Q: The target is a bacterial DUF4440 domain-containing protein, with this sequence: MRVNAPGELPHAFAAAWMARDAAALAALFVPDADFVNVVGIWWQDRGAIEAAHYYGLTTFFRDSVLSVGRVKLRMLGADHAVVHARMRLRGQYAPDGGIAADRQNMLTFVCTRDALGWQAVAVQNTDIVAGAETLVVEGAGLRPQDYRDTT

The starting minibinder is: SREEDFKKMEELMQKWTEEDLEEVLEELETGKIRKVLDVFPMKPTDDLLTDEDVEKIMEIIRRILERRKRER

Structure prediction before any mutation:
């Protein structure tokens, strides 16, 4: 599946997510695309991207709402681009069956154009943690940390 | 057309968080946003925003924020 401009890829991604259509979502990617999720799991082709999203969209994301906020497009010549998109995710189920709090994410799309239009060659997903500056390993966990407010 | 671009942008911005709206407003006010693609990602271009473009985008954002304030 192709879009007419690379800045449309985040919206097409969210539309496929809202349709629970993992195949349509994966079709936004080239066959050998890379997707790195929020915790660093690395899916290395369209099939892996589809399977991972199918799993989430039929389980803990089945009633979720994904919306697109600010999008920035940077062209790298006529046929390549980088797109940054902020996204808001609501309605994720927690492991106990309750609704988890809202999340915000930054998705970075690396994009290419062919004769049919634009696709993603890579996506990186990073959670936005308000008030944190970085992460630190503490005990058995990975925790957000803000050093700017420490005295 | 430019008018169609502004209409499409306004439709998209209706769904943005207040944080995103306020961030872009501040960046327009301070000159940090200069490229068409920083706000109109639907068209590949190297063009810069004109002063008129900046004013219209800021007006759109302010209108959305004021409407949301009244609805609280």
């Amino acid at each position: 599946m192709r879009v007419n401009a690379p800045g449309e890829l985040p919206h097409a991604f969210a539309a496929a997510w809202m349709a629970r259509d993992a195949a349509a979502l994966a079709a936004l990617f080239v066959p050998d695309a890379d997707f790195v999720n929020v915790v660093g799991i690395w899916w290395q082709d369209r099939g892996a991207i589809e399977a991972a999203h199918y799993y989430g969209l039929t389980t803990f994301f089945r009633d979720s709402v994904l919306s697109v906020g600010r999008v920035k497009l940077r062209m790298l010549g006529a046929d390549h681009a980088v797109v940054h998109a902020r996204m808001r995710l609501r309605g994720q189920y927690a492991p106990d069956g309750g609704i988890a709090a809202d999340r915000q994410n930054m998705l970075t799309f690396v994009c290419t154009r062919d004769a049919l239009g634009w696709q993603a060659v890579a996506v990186q997903n990073t959670d936005i943690v308000a008030g944190a500056e970085t992460l630190v390993v503490e005990g058995a966990g990975l925790r957000p940390q803000d050093y700017r407010d420490t005295t | 057309s430019r008018e169609e671009d502004f209409k499409k942008m306004e439709e998209l911005m209706q769904k943005w968080t207040e944080e995103d709206l306020e961030e872009v407003l501040e960046e327009l006010e301070t000159g940090k946003i200069r490229k068409v693609l920083d706000v109109f990602p639907m068209k590949p271009t190297d063009d810069l925003l004109t002063d008129e473009d900046v004013e219209k985008i800021m007006e759109i954002i302010r209108r959305i924020l004021e409407r949301r304030k009244r609805e609280r």

A: Every structure and every effect on binding here is computed rather than measured, and reflects how a structure prediction model judges the interface.

Q: The binder's Glu23, in its second helix, forms salt bridges with the target's Arg70 and Arg86. Does changing glutamate 23 to arginine make the binder less effective?

A: Yes, it is predicted to be far less effective, so the starting design remains the running best. The mutant cannot be placed reliably on the target. The likely cause is the loss of the salt bridges, perhaps compounded by a positive charge facing the arginines.

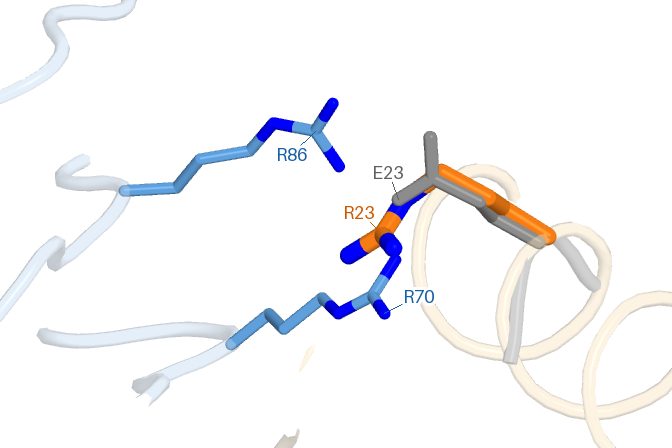
Glutamate 23 to arginine is overlaid on the earlier pose, with the old side chain in gray, the new one in orange and the target's Arg70 and Arg86 in blue. Each close-up shows one of several predicted models, with close polar atoms joined by dashes; the text goes by what most predictions agree on, which may be fewer bonds.

Q: In the same helix, Asp20 lies against the target's Arg70, hydrogen-bonds to its backbone and forms a salt bridge with Arg86. What would you anticipate from aspartate 20 to tryptophan?

A: A steep decline in predicted binding, with no dependable bound arrangement. Tryptophan has no carboxylate, so it presumably cannot take over the aspartate's polar interactions.

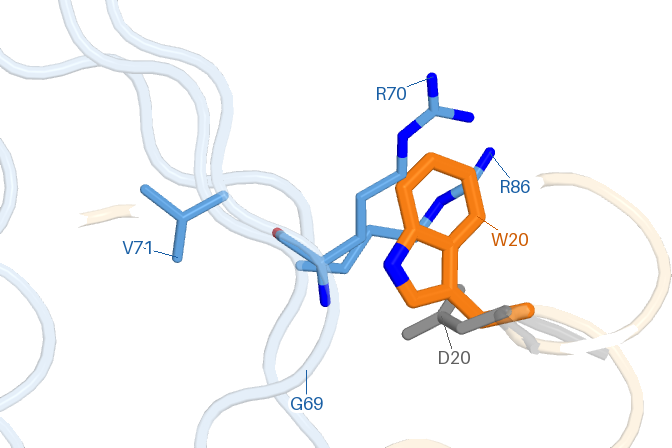
Aspartate 20 to tryptophan is superimposed on the earlier pose, beside the target's Gly69, Arg70, Val71 and Arg86.

Q: The binder's Val24, also in that helix, rests against the target's Arg70. Say whether valine 24 to alanine raises binding.

A: It doesn't; modelled binding falls sharply, and the binder's position becomes uncertain. An arginine offers a packing surface as well as a charge, and alanine may be too short to reach it.

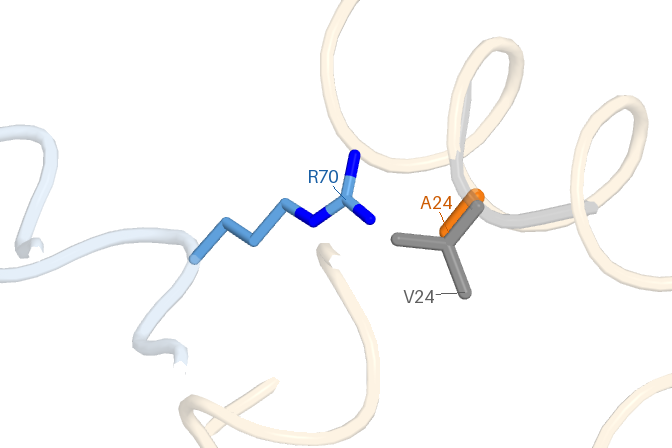
Valine 24 to alanine is laid onto the earlier pose, next to the target's Arg70.

Q: Back at Asp20, which engages the target's Arg70 and Arg86, does aspartate 20 to lysine weaken or strengthen the association?

A: It greatly weakens it in the prediction, and no trustworthy complex emerges. Lysine's charged tip cannot accept a hydrogen bond or pair with Arg86, so the aspartate's interactions are probably forfeited.

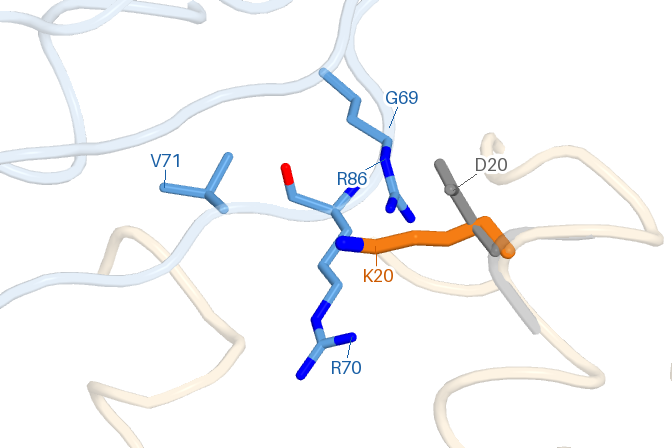
Aspartate 20 to lysine is overlaid on the earlier pose, with the target's Gly69, Arg70, Val71 and Arg86.

Q: Met42, in a binder loop, touches Glu8 in a target helix. Is binding lost with methionine 42 to tryptophan?

A: Yes, predicted binding declines, though less severely than with the preceding edits. The placement is too uncertain to read new contacts from. A rigid indole may fit poorly where flexible methionine can adapt.

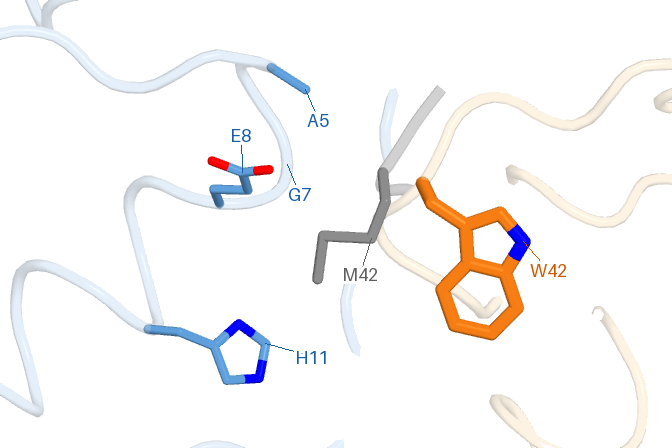
Methionine 42 to tryptophan is shown with the target's Ala5, Gly7, Glu8 and His11.

Q: Glu23 pairs with the target's Arg70 and Arg86. Does glutamate 23 to tyrosine render the binder less effective?

A: Yes, it is expected to bind much less well, and it finds no convincing position. An aromatic ring can stack against arginine, but here that apparently cannot replace a negative charge.

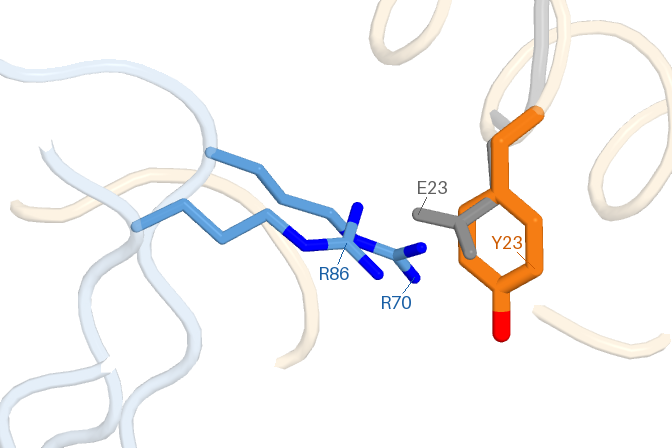
Glutamate 23 to tyrosine is superimposed on the earlier pose, near the target's Arg70 and Arg86.

Q: Leu12, in the binder's first helix, sits against His11 in a target helix. What outcome would you expect from leucine 12 to phenylalanine?

A: An improvement in predicted binding, and this mutant becomes the running best. Phe12 still meets His11, but the binder shifts. Its Asp38 gains a backbone-to-backbone hydrogen bond with the target's Leu73, while its Leu37 stops packing there. Its Pro41 trades contact with the target's Val71 for Glu8, and its Lys35 is no longer close to the target's like-charged Arg74. The flat ring may suit histidine better, though the benefit could also come from the wider rearrangement.

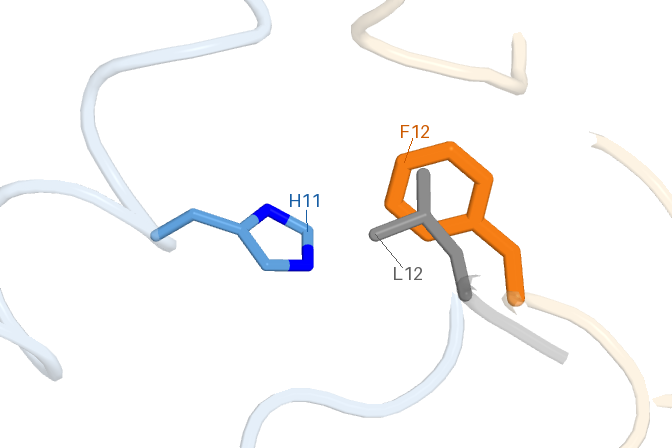
Leucine 12 to phenylalanine is shown beside the target's His11.

Q: Phe12 carries forward, then. Trp16, in a binder loop, lies over Gly69 and Arg70 of a target strand and hydrogen-bonds to the Gly69 backbone. Say whether tryptophan 16 to asparagine raises binding.

A: It doesn't; computed binding drops a long way, leaving no reliable pose. Glycine leaves a strand's backbone accessible to a broad ring. Asparagine can donate a hydrogen bond, but is probably too small to cover that surface.

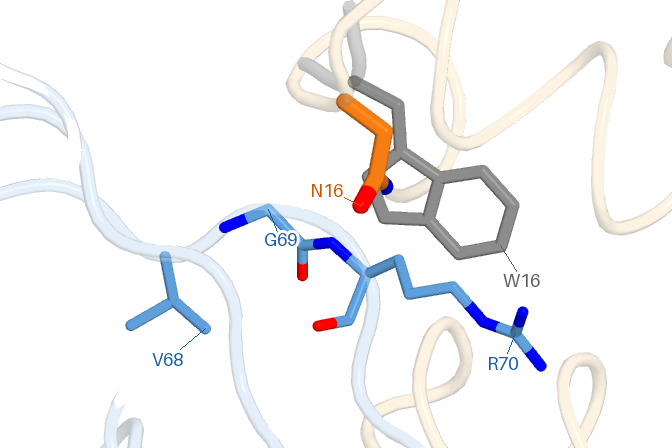
Tryptophan 16 to asparagine is laid onto the earlier pose, with the target's Val68, Gly69 and Arg70.

Q: Ile60, in the binder's third helix, has no consistent contact with the target. Does isoleucine 60 to methionine weaken or strengthen the association?

A: Neither; the prediction is about the same, and the edit is not kept. Met60 makes no lasting contact either, which probably explains the indifference. Elsewhere, the binder's Thr17 comes to touch the target's Arg88, without evident benefit.

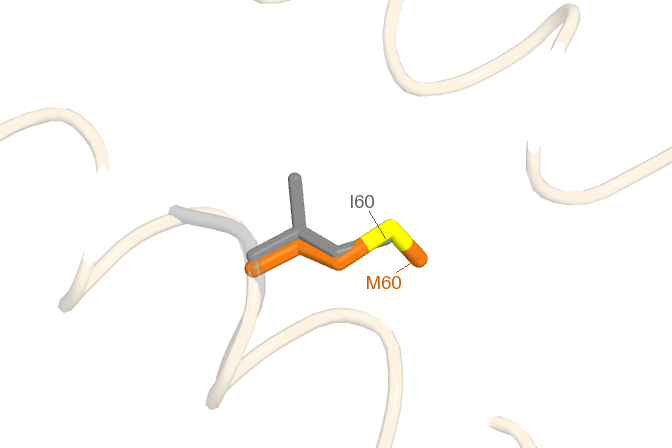
Isoleucine 60 to methionine is shown with no target residue near enough to draw.

Q: Glu27, in the binder's second helix, makes a salt bridge with the target's Arg70. Is binding lost with glutamate 27 to phenylalanine?

A: Yes, modelled binding declines heavily, and how the mutant would sit is unclear. Removing a charge partner of Arg70 is the likely cost.

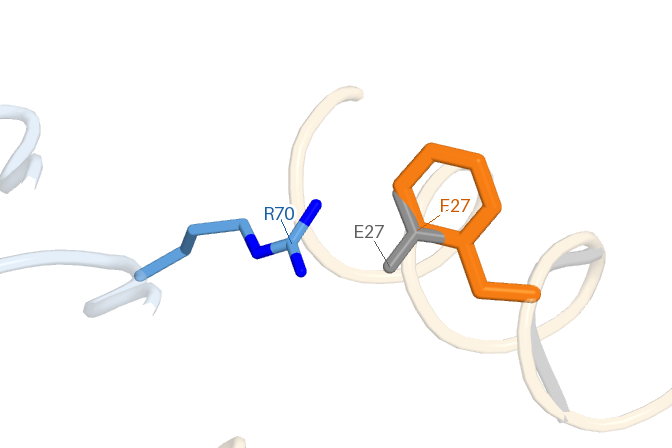
Glutamate 27 to phenylalanine is overlaid on the earlier pose, beside the target's Arg70.

Q: Glutamate 23 to alanine trims the side chain that bridges the target's Arg70 and Arg86. Does that leave the binder less effective?

A: Yes, far less effective by prediction, with no well-defined docking. Alanine adds neither bulk nor repulsion, which suggests that losing the glutamate's interactions is damaging in itself.

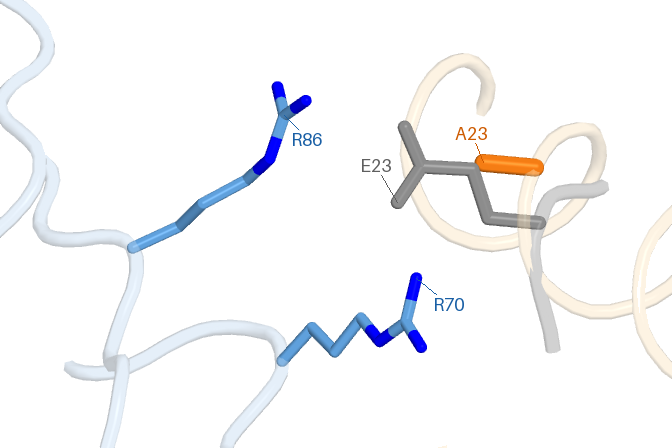
Glutamate 23 to alanine is shown with the target's Arg70 and Arg86.

Q: Returning to Glu27 and its salt bridge with the target's Arg70, what would you anticipate from glutamate 27 to histidine?

A: A large predicted decline, and the complex is too uncertain to describe. Histidine is polar but not negatively charged. Taken with the phenylalanine result, this points to a need for an acid, although both replacements also introduce a ring.

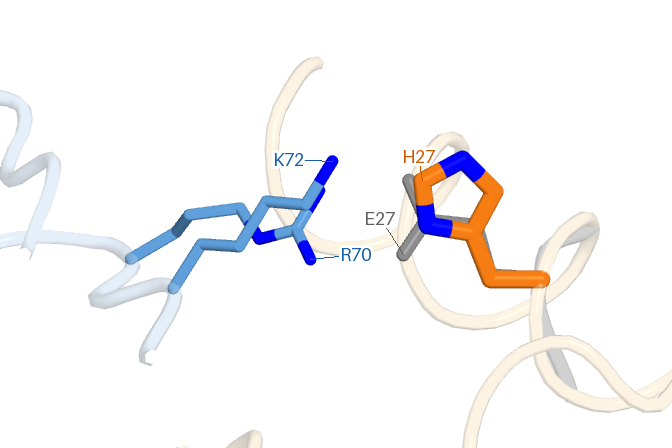
Glutamate 27 to histidine is superimposed on the earlier pose, near the target's Arg70 and Lys72.

Q: Asp20 bonds to the backbone of the target's Arg70 and pairs with Arg86. Say whether aspartate 20 to glutamine raises binding.

A: It doesn't; expected binding is much lower, and no pose is dependable. Glutamine can still hydrogen-bond, but it is longer and neutral. As with tryptophan and lysine, what seems to be missing is a short, negatively charged side chain.

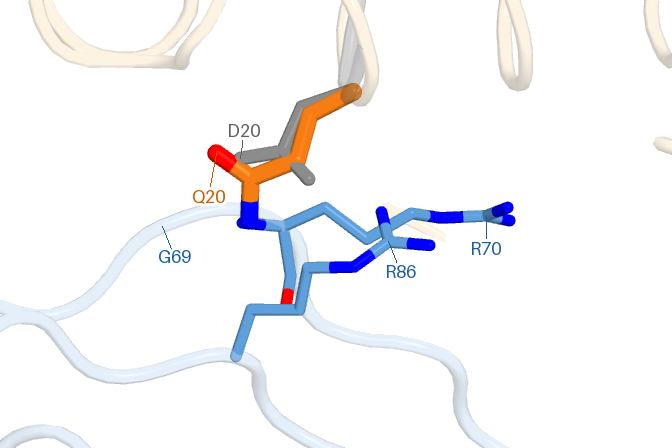
Aspartate 20 to glutamine is laid onto the earlier pose, with the target's Gly69, Arg70 and Arg86.

Q: In the running best, the loop residue Leu37 only grazes the target's Leu73. Does leucine 37 to glutamine weaken or strengthen the association?

A: It strengthens it in the model, so Gln37 joins Phe12 in the running best. Gln37 lies along the target's Leu73, Arg74 and Met75, with a backbone-to-backbone hydrogen bond to Leu73 and a side-chain bond to the Met75 backbone. The binder's Asp38 gives up its bond to Leu73. Its Pro41 leaves the target's Glu8 for Val71 and gains a backbone bond with Gly7, while its Pro44 picks up the target's Ala5. An amide plausibly suits this strand because it can bond to exposed backbone, which leucine's side chain cannot.

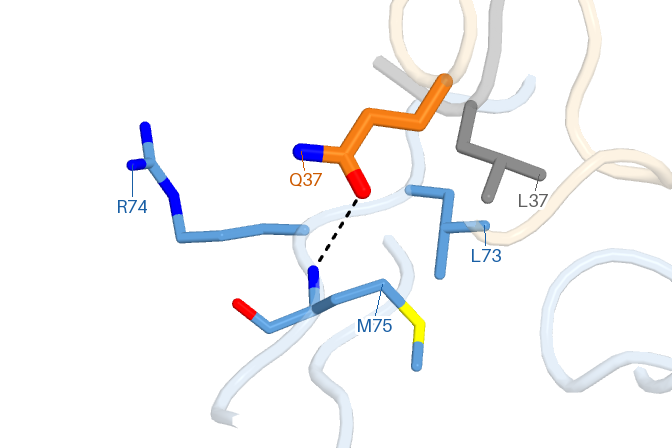
Leucine 37 to glutamine is shown with the old binder overlaid on the new pose, beside the target's Leu73, Arg74 and Met75.

Q: The binder's loop residue Pro44 now touches the target's Ala5, Pro6 and Met75. Is binding lost with proline 44 to tyrosine?

A: No, predicted binding is gained, and this mutant becomes the running best. Tyr44 keeps those contacts, reaches the target's Trp118 and hydrogen-bonds to its Arg113. The binder's Pro41 and Met42 gain contact with the target's His11 and Glu8, respectively. However, Gln37 loses its hydrogen bonds to Leu73 and Met75, and Pro41 its bond to Gly7. A ring that covers more of this largely nonpolar patch, with a hydroxyl for Arg113, seems to outweigh those losses.

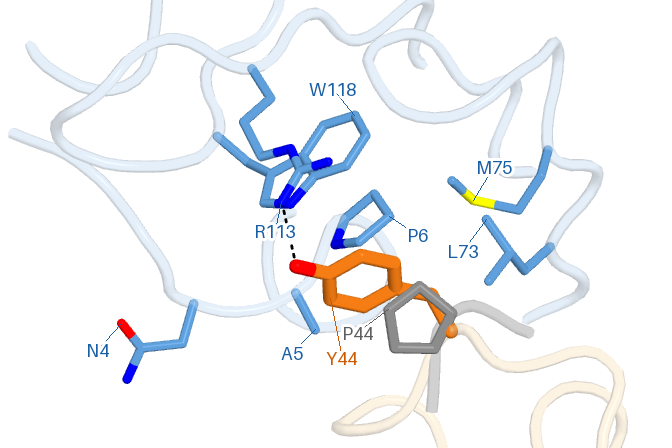
Proline 44 to tyrosine is shown among target residues including Ala5, Pro6, Met75, Arg113 and Trp118.

Q: In this design, Glu23 leans on the target's Arg70 and keeps its salt bridges with Arg70 and Arg86. Does glutamate 23 to lysine make the binder less effective?

A: Yes, computed binding is far poorer, with no credible placement, and the edit is dropped. Like arginine, tyrosine and alanine, lysine removes the carboxylate, and the gains elsewhere apparently cannot compensate.

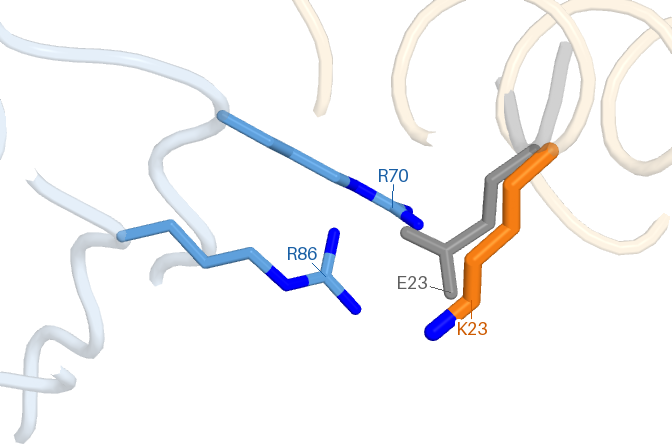
Glutamate 23 to lysine is overlaid on the earlier pose, next to the target's Arg70 and Arg86.

Q: Which design comes out best overall?

A: The one combining leucine 12 to phenylalanine, leucine 37 to glutamine and proline 44 to tyrosine. It is predicted to bind far better than the start, and its interface is modelled with confidence.

Its sequence is: SREEDFKKMEEFMQKWTEEDLEEVLEELETGKIRKVQDVFPMKYTDDLLTDEDVEKIMEIIRRILERRKRER

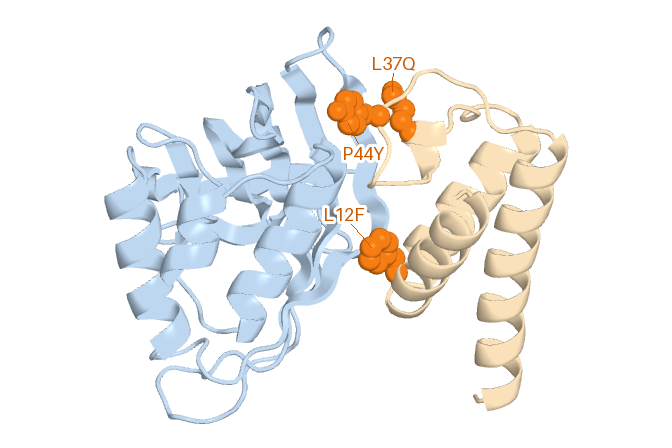
The whole final complex is shown with the target in pale blue, the binder in pale orange and the side chains that differ from the start as orange spheres.

Q: What does this target want from a binder?

A: The predictions favor an acidic helix face against the target's Arg70 and Arg86. The binder's Asp20, Glu23 and Glu27 supply the charge, Val24 supplies nonpolar packing, and the broad ring of nearby Trp16 covers the target's Gly69 and Arg70.

Around that core, they favor phenylalanine at binder position 12 against the target's His11, glutamine at 37 beside its Leu73, and tyrosine at 44 reaching its Met75, Arg113 and Trp118. Gln37 retains only its packing in the final design, so its hydrogen bonds may not be essential.

They disfavor neutral or positive replacements for the acids, and smaller side chains at binder positions 16 and 24. Nor is added bulk welcome everywhere: at position 42, methionine is predicted to serve better than tryptophan.